The target is an antibiotic biosynthesis monooxygenase from Colwelliaceae.

Target sequence: MKSALLSIVLLLVTTYVQATPTNNKQVRESMKFGMQAVLIAAEGKGDELANFMLEASETVSKMDGCILYLVQQSLIDNSKVLVTELWDNKESHAASLTNEAVRAIIMKAKPIIIGMDHNPAKYIGGHGI

Starting binder sequence: SNEELDERLKELARLVVKDYVKQKRENGEEVTGEAEERAIEFMLNELRKEPVISPTTILKVLYKLDQQQ

Folding the sequences together gives this model.
């Protein structure tokens, strides 16, 4: 009886072990890199900052390696402008960032920013791209 | 290559700081050539630390530059 029980358990374990591991996680190691930023505008400047960042998005979205450039404004605190970026892994991004139109918008936005949180990130995956 | 990226970061740092200094001078602040060179080196060193170089990266480093004492 003990030997028959042990044989049954081994058979069940063997069939479990022979099952192919499934890739149920859709986690991909990505060559893409992201940015999650919160920019805090000076009092009464939230809409102006959001518009500057939206203007920036129009130029930046055309740059080599830009996959995604989204601008959102917090519904809780309209001084908070949220920027979501995704870039491919091409090394030439720094040269593209010398763009005069991009630099001009950065210099317009800078004086009305009183705080920021900046989170570079690895792309894992998701919907919409 | 890492060498090509670093040369591009040097150019980016110079251009961004030139714009920054121009804005400060237009606002009536004096910026010496030595202060400008220090700001370029600060910008470059900060950019070298960043895993992602984007427009918001530039804004972050400019913000840090203003907070410098």
């Amino acid at each position: 009886m003990k030997s028959a029980l042990l044989s049954i358990v081994l058979l069940l374990v063997t069939t479990y072990v022979q099952a192919t591991p499934t890739n149920n996680k859709q986690v991909r190691e990505s060559m893409k890199f992201g940015m999650q930023a919160v920019l805090i505008a000076a009092e009464g400047k939230g809409d102006e900052l959001a518009n500057f960042m939206l203007e920036a998005s129009e130029t930046v979205s055309k740059m080599d390696g830009c996959i995604l450039y989204l601008v959102q404004q917090s519904l809780i605190d309209n001084s908070k402008v949220l920027v979501t970026e995704l870039w491919d892994n091409k090394e030439s991004h720094a040269a593209s960032l010398t763009n005069e139109a991009v630099r001009a918008i950065i210099m317009k936005a800078k004086p009305i920013i009183i705080g920021m949180d900046h989170n570079p990130a690895k792309y894992i995956g998701g919907h919409g791209i | 290559s890492n060498e090509e990226l670093d040369e591009r970061l040097k150019e980016l740092a110079r251009l961004v700081v030139k714009d920054y200094v121009k804005q400060k001078r237009e606002n009536g602040e004096e910026v010496t050539g030595e202060a400008e060179e220090r700001a370029i080196e600060f910008m470059l060193n900060e950019l070298r630390k960043e895993p992602v170089i984007s427009p918001t990266t530039i804004l972050k480093v400019l913000y840090k530059l203003d907070q410098q004492q």

All structures and changes in binding described here were computed predictions, and none was measured.

## Variant 1: Lys60 to Ser

Changing the binder's lysine 60 to serine was predicted to improve binding. Lys60, in helix 3, had rested against the target's Met116 and His118. Serine kept both neighbours and added a hydrogen bond to His118. That histidine also gained a hydrogen bond with the binder's Glu50, while losing touch with the binder's Thr57. A short hydroxyl side chain probably suited this target strand better than a long, charged one. The variant became the running best.

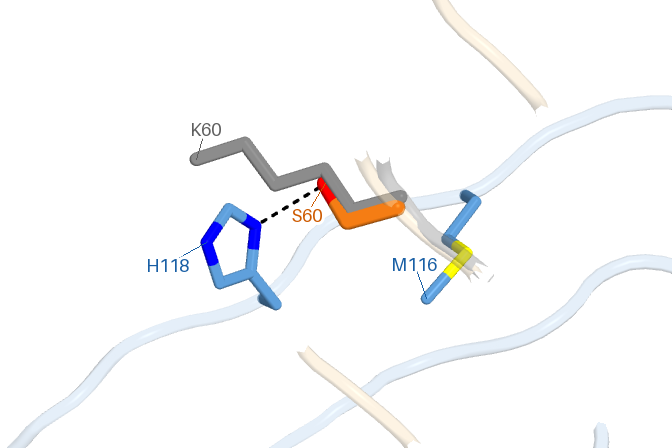
Lysine 60 to serine beside Met116 and His118, with the old side chain in gray, the new one in orange and target residues in blue. Throughout, dashed lines are the polar contacts of just the one model drawn; the description keeps to bonds found in a majority of the models.

## Variant 2: Leu5 to Tyr

The change of leucine 5 to tyrosine, early in binder helix 1, was predicted to destabilize the complex. Leucine had touched the target's Lys90 and Glu91, whereas tyrosine lay against Lys90 and Ala94. Elsewhere, binder Ser54 and Pro55 lost contact with target Trp87, and binder Thr56 with target Met35. In this sequence, the larger ring may have been accommodated at the expense of the fit around the start of helix 3. The change was not carried forward.

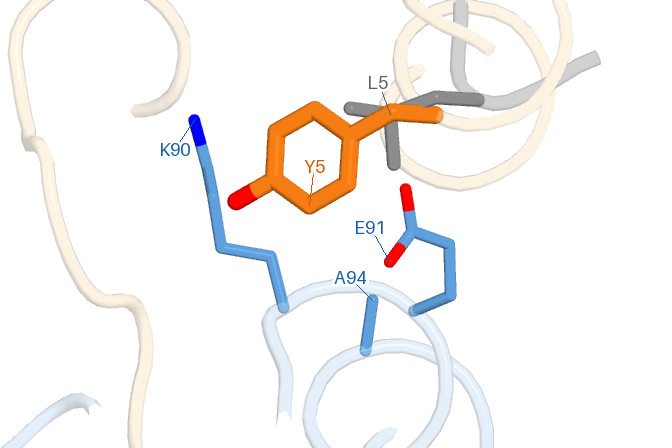
Leucine 5 to tyrosine, with the target's Lys90, Glu91 and Ala94.

## Variant 3: Leu15 to Tyr

Predicted binding was about the same after changing leucine 15 to tyrosine in binder helix 1. Both side chains lay against the target's Thr98 and Arg103, so the ring and its hydroxyl found no new partner. The binder's Glu11 lost its contact with Thr98, at no evident cost. The running best kept Leu15.

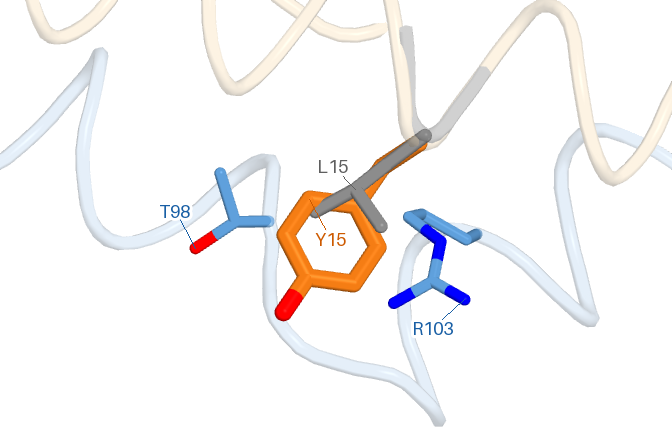
Leucine 15 to tyrosine, next to the target's Thr98 and Arg103.

## Variant 4: Arg8 to Ala

With the change of arginine 8 to alanine in helix 1, the binder was predicted to bind better. Arginine had faced the target's Ala94 and Ala95, whose side chains offered nothing to pair with its charge. Alanine touched the same residues, and binder Pro55 gained contact with target Val60. A methyl group plausibly matched this small nonpolar patch without the cost of confining a long, charged side chain. Ala8 joined Ser60 in the running best.

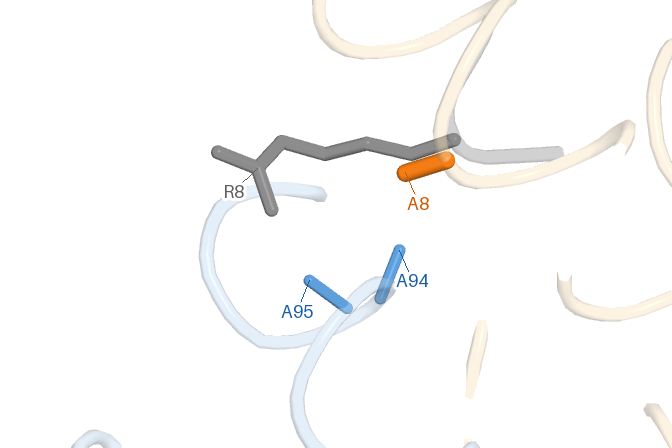
Arginine 8 to alanine, with the target's Ala94 and Ala95.

## Variant 5: Leu59 to Arg

Changing leucine 59 to arginine in binder helix 3 was predicted to destabilize the complex severely. Leucine had sat among the target's Leu39, Lys110, Ile113 and Met116, in a largely hydrophobic pocket. The variant could not be placed reliably on the target, so arginine's contacts were unknown. Burying a longer, charged side chain in that pocket was the likely problem. Leu59 stayed.

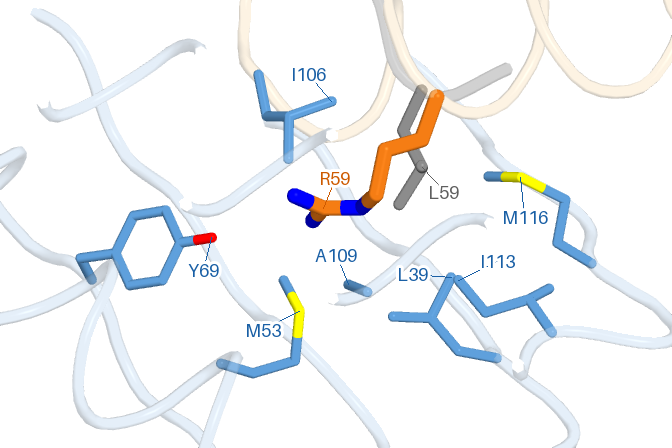
Leucine 59 to arginine, with the variant laid onto the earlier design's pose among target residues including Leu39, Met53, Ile106, Ile113 and Met116.

## Variant 6: Pro55 to Thr

At the start of binder helix 3, changing proline 55 to threonine made little difference to predicted binding. Proline had made nonpolar contacts with the target's Val60, Trp87 and Leu97. Threonine exchanged these for a hydrogen bond to target Tyr69, while binder Thr56 picked up target Val83. The gains and losses appeared to balance, and the running best retained proline.

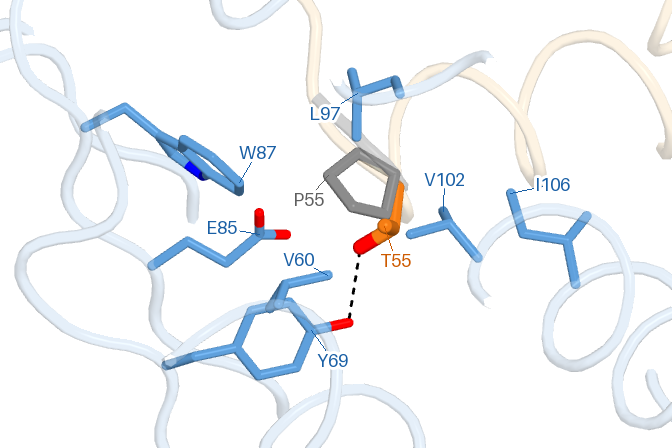
Proline 55 to threonine, among target residues including Val60, Tyr69, Trp87 and Leu97.

## Variant 7: Ser54 to Leu

The variant changing serine 54 to leucine, in the binder loop before helix 3, was predicted to bind worse. Serine had formed a hydrogen bond with the target's Glu85 and touched Trp87. Leucine kept Trp87 and reached target Gly34, but had no hydroxyl to offer the glutamate. The backbone hydrogen bond between binder Ile53 and target His93 also disappeared. New contacts elsewhere, such as binder Leu62 with target Met107, apparently could not make up for these polar losses. The change was dropped.

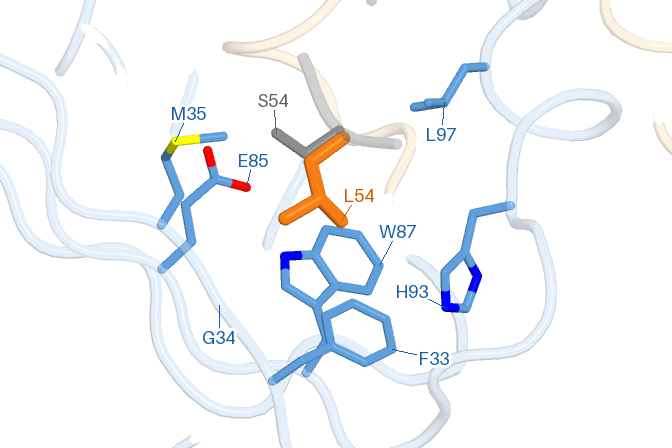
Serine 54 to leucine, with target residues including Gly34, Glu85, Trp87 and His93.

## Variant 8: Leu12 to Trp

Predicted binding became far worse on changing leucine 12 to tryptophan in binder helix 1. Leucine had fitted against the target's Leu97 and Thr98. Tryptophan kept Leu97, lost Thr98 and leaned on target Ala94, donating a hydrogen bond to its backbone. Meanwhile, binder Ala8 came away from target Ala94 and Ala95. The bulky indole may have propped this part of the helix off the surface, outweighing the new bond. The running best kept Leu12.

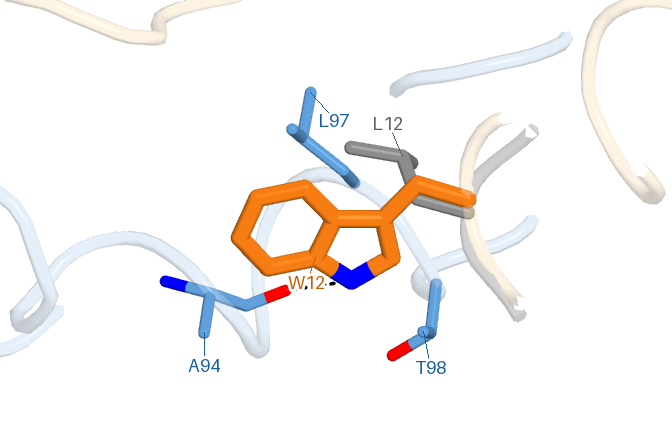
Leucine 12 to tryptophan, beside the target's Ala94, Leu97 and Thr98.

## Variant 9: Asp66 to Ser

Changing aspartate 66 to serine, near the end of binder helix 3, left the predicted stability of the complex essentially unchanged. The salt bridge to the target's Lys110 became a hydrogen bond. Binder Tyr20 no longer rested against Lys110, nor binder Gln23 against target Met107. A neutral polar partner for the lysine seemed sufficient here, but it brought no advantage, and Asp66 remained.

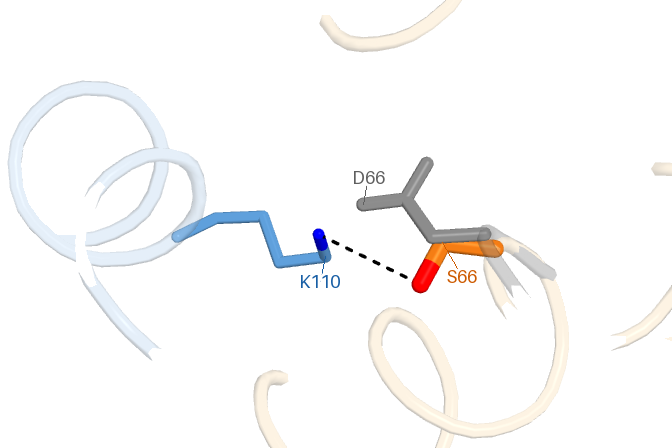
Aspartate 66 to serine, with the target's Lys110.

## Variant 10: Glu11 to Leu

The binder was predicted to bind about equally well after the change of glutamate 11 to leucine in helix 1. Glutamate had only grazed the target's Thr98, and leucine made fuller contact with it. No other contacts shifted. This position probably lay too near the rim of the interface for the added hydrophobic surface to matter, and the change was not kept.

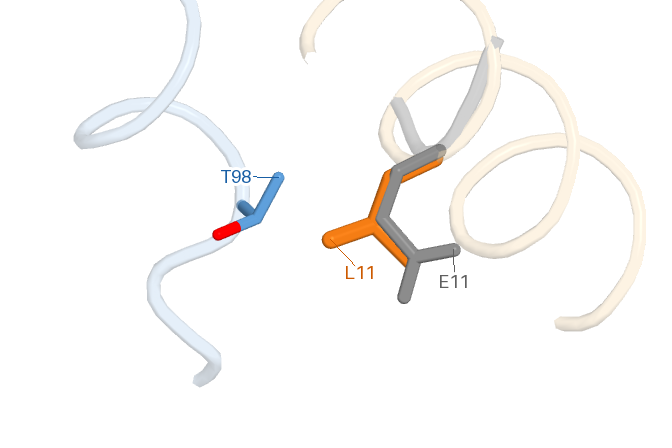
Glutamate 11 to leucine, next to the target's Thr98.

## Variant 11: Leu59 to Tyr

Changing the binder's leucine 59 to tyrosine gave a variant predicted to bind far worse. Leucine had nestled against the target's Leu39, Lys110, Ile113 and Met116, but with tyrosine no dependable arrangement of the complex emerged. Since tyrosine is uncharged, charge alone could not account for the results at this position. Both tyrosine and arginine are larger and more polar than leucine, which suggested a pocket suited to a compact aliphatic side chain. Leu59 was again retained.

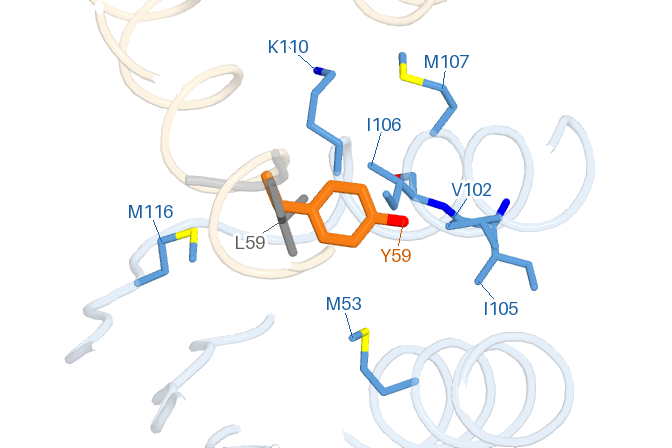
Leucine 59 to tyrosine, with the variant laid onto the earlier design's pose near target residues including Met53, Ile106, Lys110 and Met116.

## Variant 12: Asp19 to Lys

A charge reversal in binder helix 1, aspartate 19 to lysine, was predicted to destabilize the complex greatly. Aspartate had formed a salt bridge with the target's Arg103 and touched Met107. Lysine stayed against both residues but formed its salt bridge with target Glu100, and binder Ala8 lost contact with target Ala94. The new pairing was apparently no substitute for the old, perhaps because it left a positive side chain beside Arg103. The running best kept Asp19.

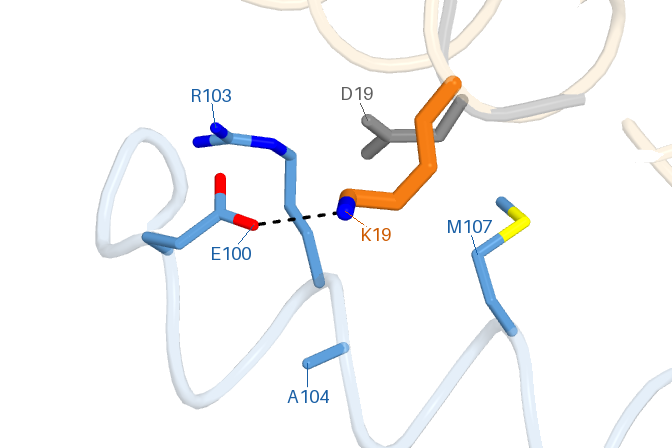
Aspartate 19 to lysine, with the target's Glu100, Arg103, Ala104 and Met107.

## Variant 13: Pro55 to Ser

Worse binding was predicted for the change of proline 55 to serine in binder helix 3. Like threonine, serine formed a hydrogen bond with the target's Tyr69 and gave up proline's contacts with Val60, Trp87 and Leu97. This time binder Ser54 also lost target Trp87, and binder Leu5 lost target Glu91. Threonine's extra methyl group may have filled enough of this nonpolar site to break even, whereas serine left it too empty. Pro55 stayed.

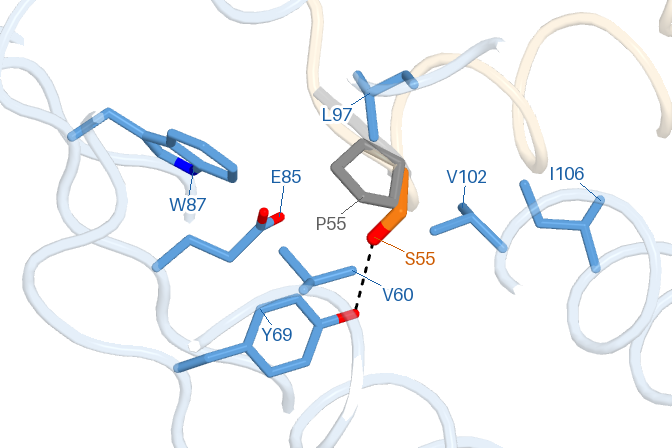
Proline 55 to serine, among target residues including Val60, Tyr69, Trp87 and Leu97.

## Variant 14: Leu5 to Tyr, with Ala8

The change of leucine 5 to tyrosine, now made in a binder carrying Ala8, was predicted to stabilize the complex. In the running best, leucine had touched only the target's Glu91, while tyrosine spread across Lys90, Glu91 and Ala94. Binder Thr56 gained target Val83, although binder Val52, Ser54 and Ile58 lost their contacts with target Met35, Trp87 and Leu97, respectively.

This sequence differed from variant 2 only at position 8, about one helical turn away. Removing the arginine may have given the ring room to reach Ala94 without leaving Glu91, though variation between predictions could also have contributed to the reversal. Tyr5 entered the running best alongside Ala8 and Ser60.

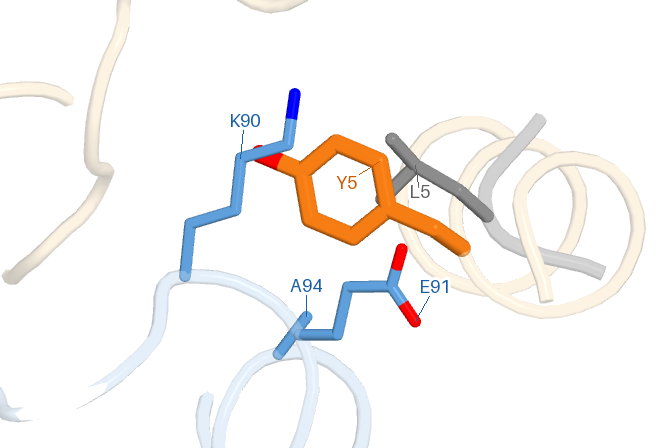
Leucine 5 to tyrosine, beside the target's Lys90, Glu91 and Ala94.

## Variant 15: Leu62 to Phe

Changing leucine 62 to phenylalanine in binder helix 3 had no clear effect on predicted binding. Leucine had touched the target's Lys110, and the ring extended that contact to Ile106 and Met107. The binder's loop made gains too, with Val52 reaching target Lys90 and Ile53 reaching target Ala94. However, binder Tyr5 lost Lys90 and binder Leu59 lost target Met116, which may have offset the benefit. Leu62 was retained.

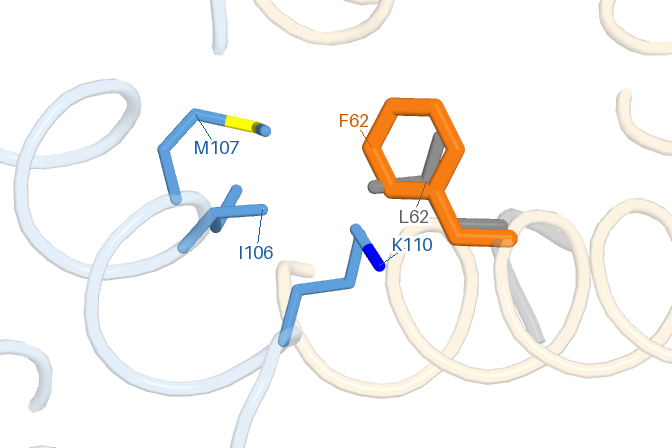
Leucine 62 to phenylalanine, with the target's Ile106, Met107 and Lys110.

## Variant 16: Ser60 to Asn

After the change of serine 60 to asparagine in helix 3, the binder was predicted to bind much worse. Serine had touched the target's Met116 and formed a hydrogen bond with His118, but asparagine found no consistent partner. His118 instead bonded to binder Ser54. On binder helix 1, Tyr20 lost target Lys110 and Gln23 lost its hydrogen bond to the backbone of target Met107, suggesting that the whole binder had shifted. The longer lysine had held contact at this site, so asparagine's shape or bonding geometry was a likelier cause than its length. The change was discarded.

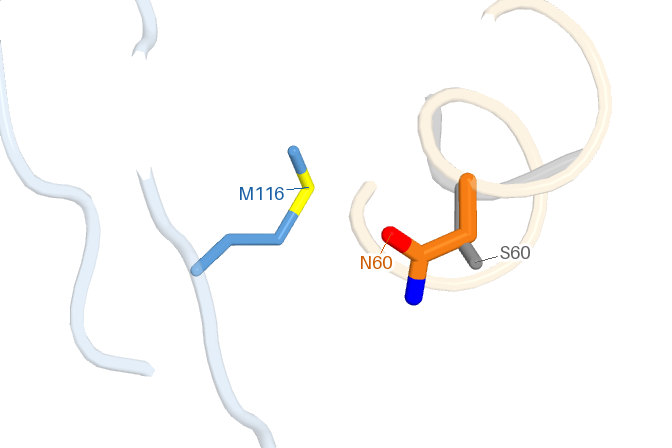
Serine 60 to asparagine near the target's Met116, with the old binder laid onto the new pose.

## The overall best design

Variant 14 was the overall best and was predicted to bind far better than the starting design. It combined leucine 5 to tyrosine, arginine 8 to alanine and lysine 60 to serine, and its interface was modelled with confidence.

Final binder sequence: SNEEYDEALKELARLVVKDYVKQKRENGEEVTGEAEERAIEFMLNELRKEPVISPTTILSVLYKLDQQQ

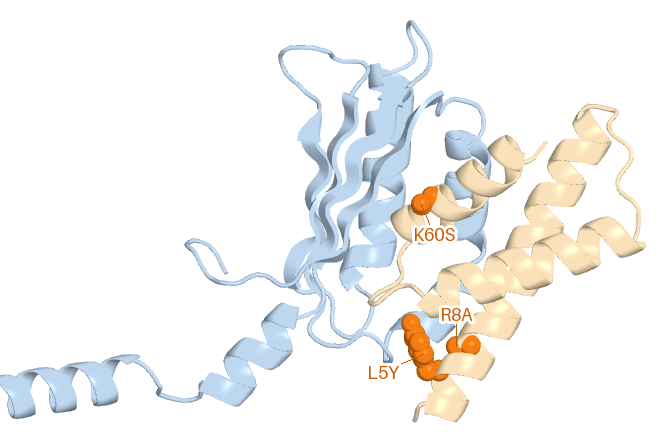
The whole final complex, with the target in pale blue, the binder in pale orange and the side chains that differ from the start as orange spheres.

## What the predictions favored

Along binder helix 1, the predictions favored alanine at position 8 against the target's Ala94 and Ala95. Tyrosine at position 5 helped alongside that alanine but hurt alongside arginine. Position 12 was better served by leucine than by bulky tryptophan against target Leu97 and Thr98, and position 19 by aspartate paired with target Arg103.

In the binder's loop and helix 3, they favored small hydroxyl side chains at polar sites: Ser54 for target Glu85, and Ser60 for target His118. Position 55 accepted proline or threonine, while position 59 called for leucine in the pocket lined by the target's Met53, Ile106, Ile113 and Met116. Binder Thr56 and Tyr63 formed hydrogen bonds with target Glu85 and the backbone of target Ile114, respectively, but neither was varied, so their importance remained untested.

The largest predicted penalties came from arginine or tyrosine at binder position 59, tryptophan at 12, lysine at 19 and asparagine at 60. Leucine at 54 and serine at 55 were also disfavored. Positions 11, 15, 62 and 66 each tolerated the one replacement tried, without a predicted gain.